# Exploring a minibinder for a DUF6922 protein

The target is a DUF6922 domain-containing protein from Bacteroidota.

Target sequence: MKPNFSKNLFWDIDYSTLNYKTNFPYILARVLDYGTWNDWKEITNYYSIKDIKETALNLRSISAKSLNFISFFTKTPIQEFRCYTQRQSFPTHWNS

Starting binder: SEEEAARELKPFIAMLVKMMAEKKGVKLPEKAVKYILERMKMSHVKRIAQSGGAAAKAHEYVVATVNRFIKEHPEEVENQ

Every structure here, and every verdict on binding, is computed rather than measured.

## Step 1: L9N and S51N

The binder's Leu9 rests against target Trp37, while its Ser51 grazes target Gly35 and Thr36. With L9N and S51N, how does the binder compare with the starting design?

Prediction: Worse. Asn9 only skims Trp37, and the salt bridge from binder Glu8 to target Lys41 disappears. A polar amide probably covers tryptophan less well than leucine.

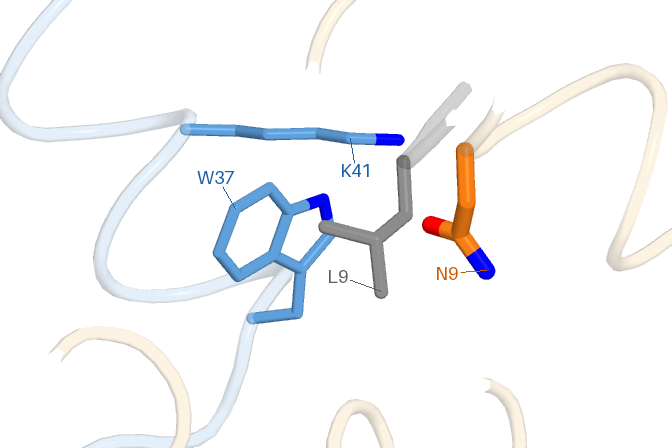
L9N beside target Trp37 and Lys41, with the old side chain gray, the new one orange and target residues blue. The close-ups each come from a single predicted structure, whose polar contacts are dashed; only those that persist from model to model count as bonds in the text.

## Step 2: E8W, M19V and H59Y

Binder Glu8 pairs with target Lys41, Met19 reaches Phe72, Phe73 and Lys75, and His59 meets Asn68, Phe69 and Phe72. Would you keep this variant or drop it?

Prediction: Drop it; binding suffers. Tyr59 preserves its contacts, but Trp8 cannot form a salt bridge and Val19 reaches only Phe72. Either loss could be responsible.

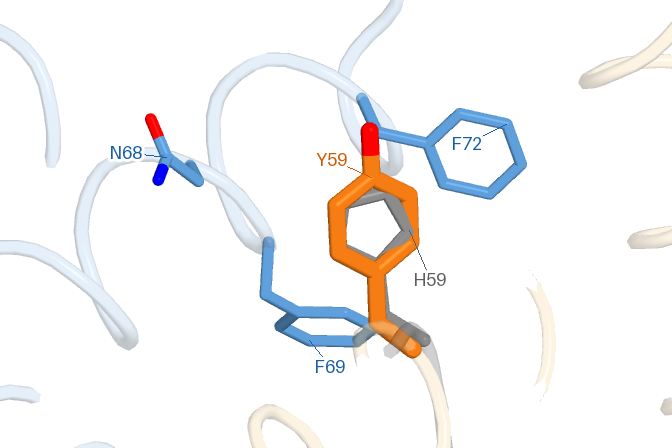
H59Y with target Asn68, Phe69 and Phe72.

## Step 3: M19I, A49S and G52M

Binder Met19 spans target Phe72, Phe73 and Lys75, Ala49 hydrogen-bonds to Trp37 backbone to backbone, and Gly52 hovers near Tyr34. What outcome would you anticipate?

Prediction: A decline. Ser49 and Met52 add packing against Trp37 and Tyr34 respectively, but Ile19, like valine, retains only Phe72. Methionine's long reach may matter here.

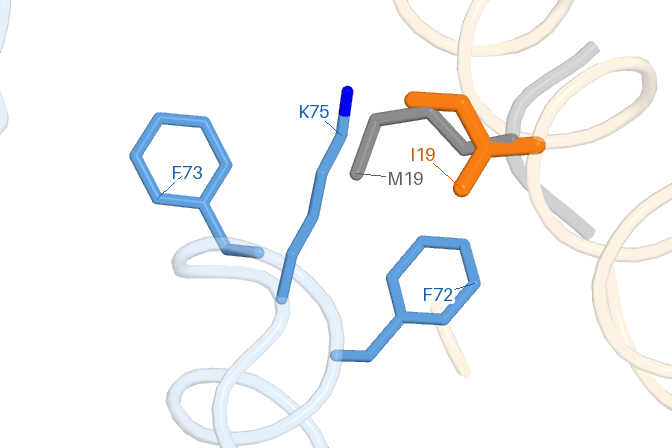
M19I with target Phe72, Phe73 and Lys75.

## Step 4: F12L and Q50V

Binder Phe12 nestles among target Trp37, Trp40, Phe69 and Phe73, while Gln50 brushes Thr36. Does this variant at least match the current lead?

Prediction: No, it falls short. Leu12 holds only Trp37, and Val50 stays peripheral. Leucine seems too small to bridge this aromatic cluster.

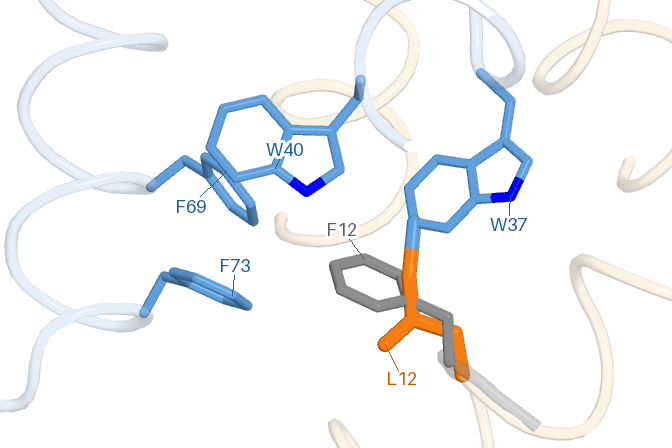
F12L with target Trp37, Trp40, Phe69 and Phe73.

## Step 5: L16V and A56G

Binder Leu16 touches target Phe72, and Ala56 touches Lys65. After L16V and A56G, how does the binder fare against the current lead?

Prediction: Much worse. Val16 still meets Phe72, but Gly56 has no stable partner, and the binder shifts, pulling its Phe12 and Met15 off target Phe73. Both changes remove bulk and may weaken their helices.

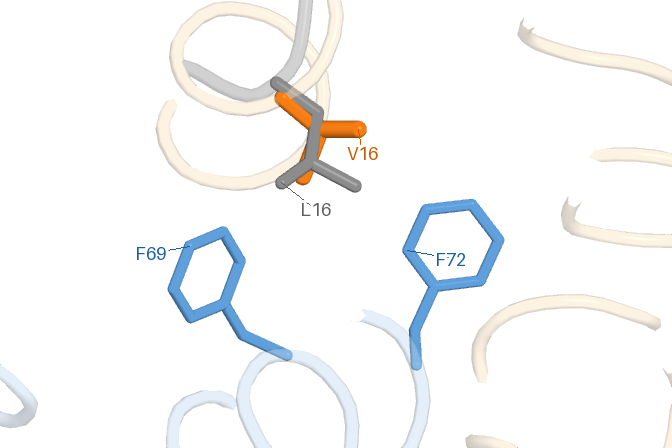
L16V with target Phe69 and Phe72, the old binder overlaid on the new pose.

## Step 6: F12W and A55W

Binder Phe12 fills the target's aromatic cluster, where Ala55 also touches Trp40 and Phe69. Is this variant one to keep?

Prediction: Drop it; binding suffers badly. Trp55 adds packing and a hydrogen bond to the backbone of target Trp37, but Trp12 retains only Trp37. The pair of large rings may crowd the site.

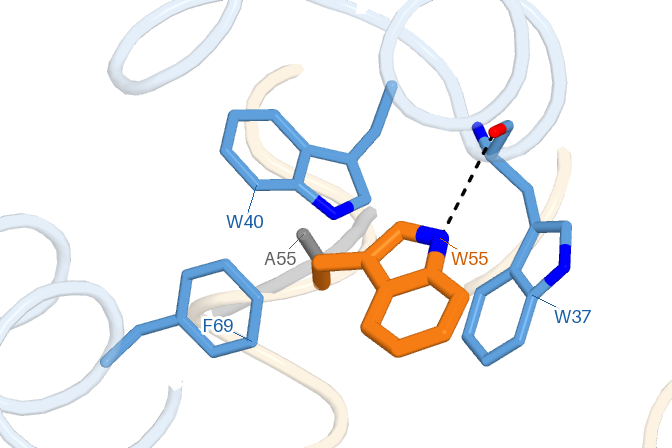
A55W with target Trp37, Trp40 and Phe69.

## Step 7: F12L, A49V and Q50H

Binder Phe12 bridges the target's aromatics, Ala49 bonds to Trp37's backbone, and Gln50 skims Thr36. What would you expect from these changes?

Prediction: A decline. Val49 adds contact with Trp37, but Leu12 again lets go of Trp40, Phe69 and Phe73, the likeliest cost.

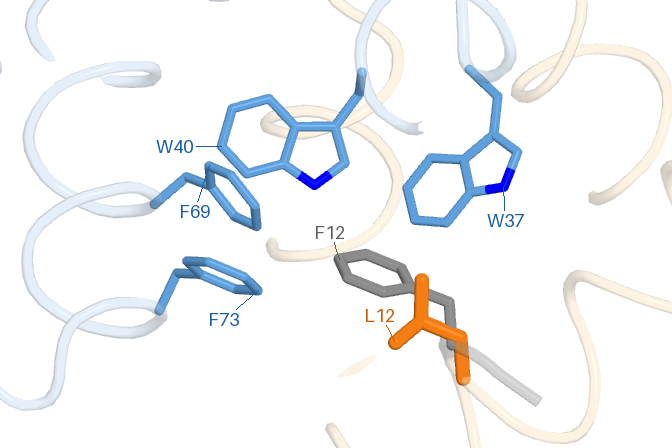
F12L among target Trp37, Trp40, Phe69 and Phe73.

## Step 8: F12H, S51H and E60W

Binder Phe12 sits in the aromatic cluster, Ser51 grazes target Gly35 and Thr36, and Glu60 forms a salt bridge with Lys65. Is this variant at least as good as the current lead?

Prediction: No, it trails. His12 keeps only Trp37, suggesting that a smaller, polar ring cannot stand in for phenylalanine. Trp60 touches Lys65 but gives up the charge pairing.

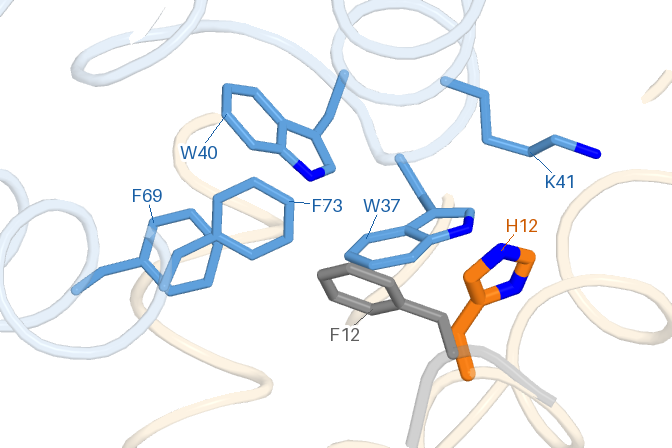
F12H with target Trp37, Trp40, Lys41, Phe69 and Phe73.

## Step 9: A55I and A56Y

In the binder's fourth helix, Ala55 touches target Trp40 and Phe69, and Ala56 touches Lys65. How does this variant compare with the current lead?

Prediction: Better, and this becomes the current lead. Ile55 additionally reaches Trp37, Tyr56 extends to Asp33, and binder Gly53 gains a backbone hydrogen bond with Tyr34. The larger side chains plausibly fill space that alanine left empty.

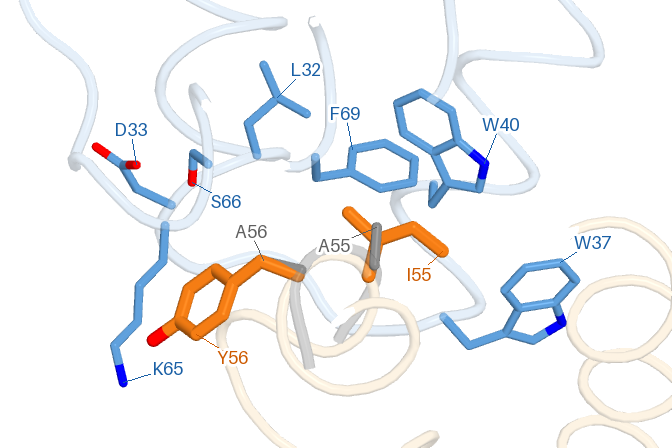
A56Y and A55I with target Leu32, Asp33, Trp37, Trp40, Lys65, Ser66 and Phe69.

## Step 10: L16M, M20Q and V45I

Binder Leu16 and Met20 both lean on target Phe72, while Val45 has no lasting target contact. Would you keep or drop the variant?

Prediction: Keep it; binding improves, making this the current lead. Met16 touches Phe69 as well as Phe72, Gln20 retains Phe72, and Ile45 stays off the interface. Binder Tyr56 also picks up Ser66. Methionine's flexible reach may help, though no change is tested alone.

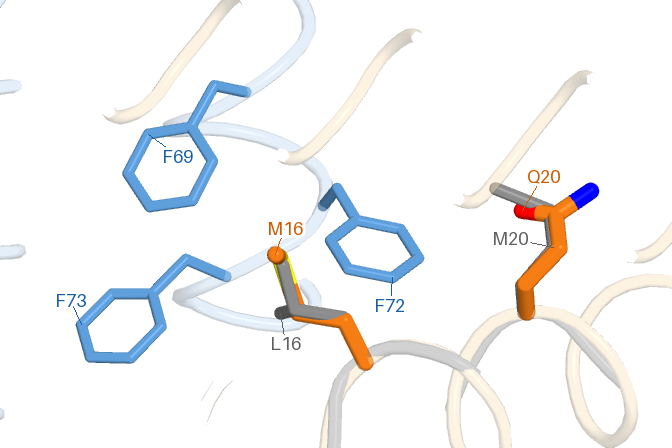
L16M and M20Q with target Phe69, Phe72 and Phe73.

## Step 11: Q20E, I55V and Y56R

Binder Gln20 meets target Phe72, Ile55 meets Trp37, Trp40 and Phe69, and Tyr56 covers Asp33, Lys65 and Ser66. How do you expect binding to respond?

Prediction: It declines. Glu20 and Val55 keep their partners, and Arg56 hydrogen-bonds to Asp33's backbone, so contacts explain little. A positive charge beside Lys65 may be unfavorable.

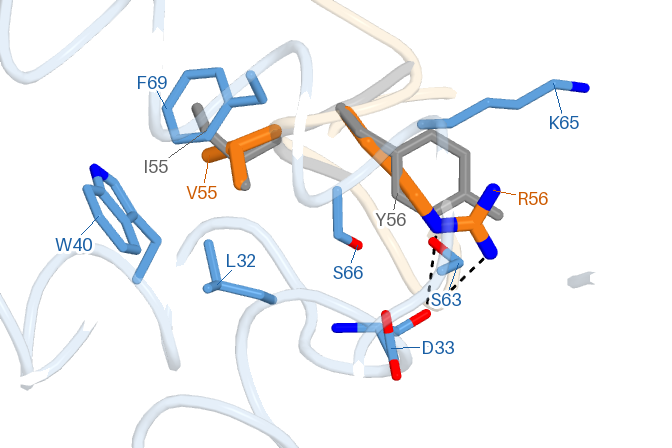
Y56R and I55V with target Leu32, Asp33, Trp40, Ser63, Lys65, Ser66 and Phe69.

## Step 12: F12W, A54Y and I55Y

Binder Phe12 and Ile55 share the target's aromatic cluster, while Ala54 touches Thr36 and bonds to Gly35's backbone. Can this variant equal the current lead?

Prediction: No, it falls far short. The binder cannot be placed reliably, so its contacts are unknown. Too much bulk is a plausible cause.

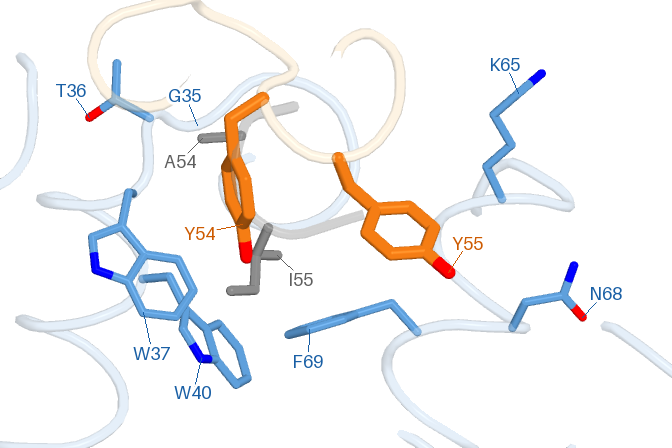
I55Y and A54Y with target Gly35, Thr36, Trp37, Trp40, Lys65, Asn68 and Phe69.

## Step 13: A5E, G53N and Y56A

Binder Ala5 skims target Trp37 and Asn38, Gly53 makes backbone bonds with Tyr34 and Gly35, and Tyr56 covers Asp33, Lys65 and Ser66. Better or worse than the current lead?

Prediction: Much worse. Asn53 preserves the backbone bonds, but Ala56 touches only Lys65, and binder Glu8 and Ile55 lose Trp37. Removing the tyrosine ring is a likely contributor.

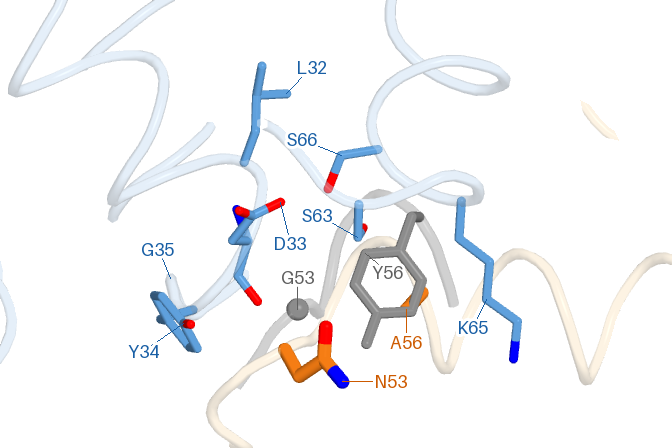
G53N and Y56A with target Leu32, Asp33, Tyr34, Gly35, Ser63, Lys65 and Ser66.

## Step 14: A5N and Y56A

Binder Ala5 lies at the fringe near target Trp37 and Asn38, and Tyr56 spans Asp33, Lys65 and Ser66. Keep or drop?

Prediction: Drop it; binding suffers greatly. Asn5 gains hydrogen bonds to Asn38 and Lys41, yet the binder shifts and its Met16 leaves Phe69 and Phe72. Both Y56A variants lose Asp33 and Ser66, suggesting tyrosine is an anchor, although both also alter position 5.

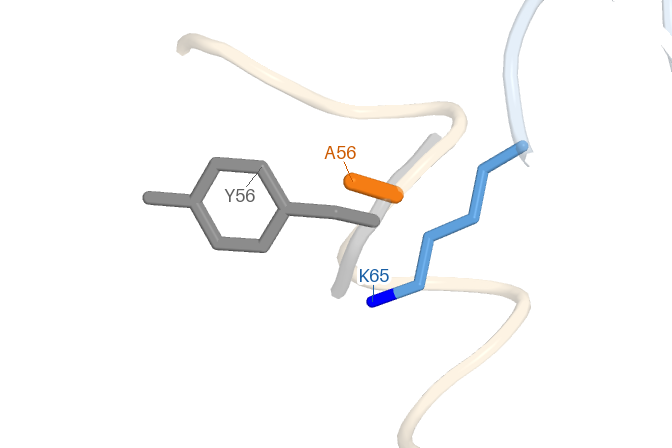
Y56A with target Lys65, the old binder overlaid on the new pose.

## Step 15: E22Q and A49P

Binder Glu22 grazes target Lys75, and Ala49 bonds to Trp37's backbone. What result would you anticipate?

Prediction: A decline. Pro49 keeps the bond and presses against Trp37, but binder Glu8 loses Trp37 and Met16 loses Phe69. Proline may strain its helix, and Gln22 removes a charge near Lys75.

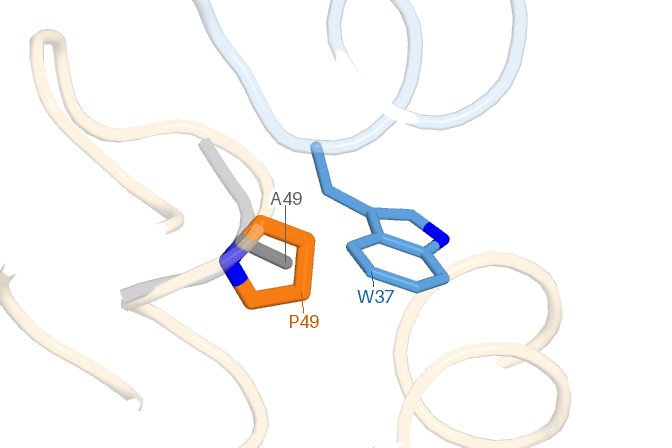
A49P with target Trp37.

## Step 16: K23V and A49E

Binder Lys23 now only brushes target Phe72, and Ala49 holds its backbone bond to Trp37. Does this variant measure up to the current lead?

Prediction: No, it falls short. Val23 gains packing with Phe72 and Glu49 with Trp37, but binder Met16 loses Phe69, Gln20 loses Phe72 and Tyr56 loses Ser66. The new contacts may disturb the fit elsewhere.

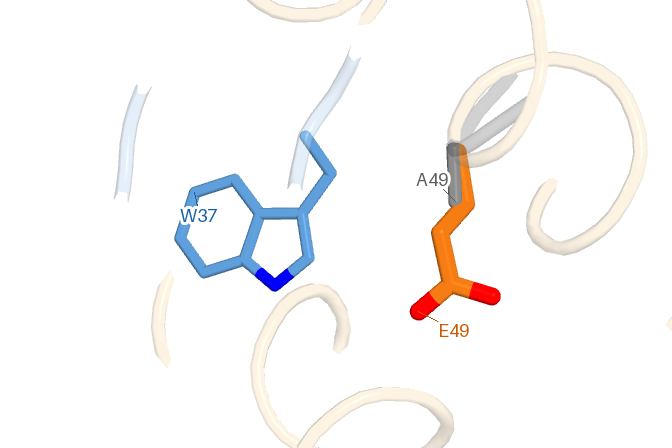
A49E with target Trp37.

## What this target wants

The best design comes from step 10 and carries L16M, M20Q, V45I, A55I and A56Y. It is predicted to bind far better than the starting binder, with a confidently modelled interface.

Final binder: SEEEAARELKPFIAMMVKMQAEKKGVKLPEKAVKYILERMKMSHIKRIAQSGGAIYKAHEYVVATVNRFIKEHPEEVENQ

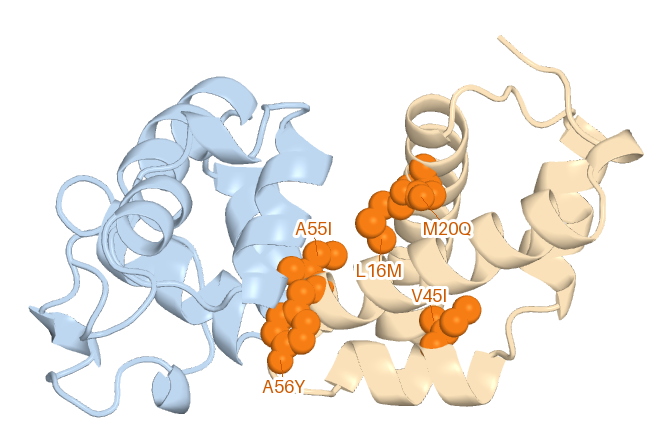
The final complex, with the target pale blue, the binder pale orange and side chains that differ from the start as orange spheres.

The predictions favor close hydrophobic packing against the target's Trp37, Trp40, Phe69, Phe72 and Phe73. On the binder, that means phenylalanine at 12, leucine at 9, long, flexible methionines at 16 and 19, and a medium-sized isoleucine at 55, supported by Met15 and His59.

Around that core, they favor tyrosine at binder position 56 to cover target Asp33, Lys65 and Ser66, and glutamates at 8 and 60 to pair with Lys41 and Lys65. The binder's small Ala49, Gly53 and Ala54 supply backbone hydrogen bonds to the target's Tyr34 to Trp37 stretch.

Since changes always came in groups, individual effects remain inferences. Still, the predictions argue against replacing the binder's Phe12 or Ala49, shortening Met19, trimming Tyr56, putting large rings at 55, or trading away the salt bridges.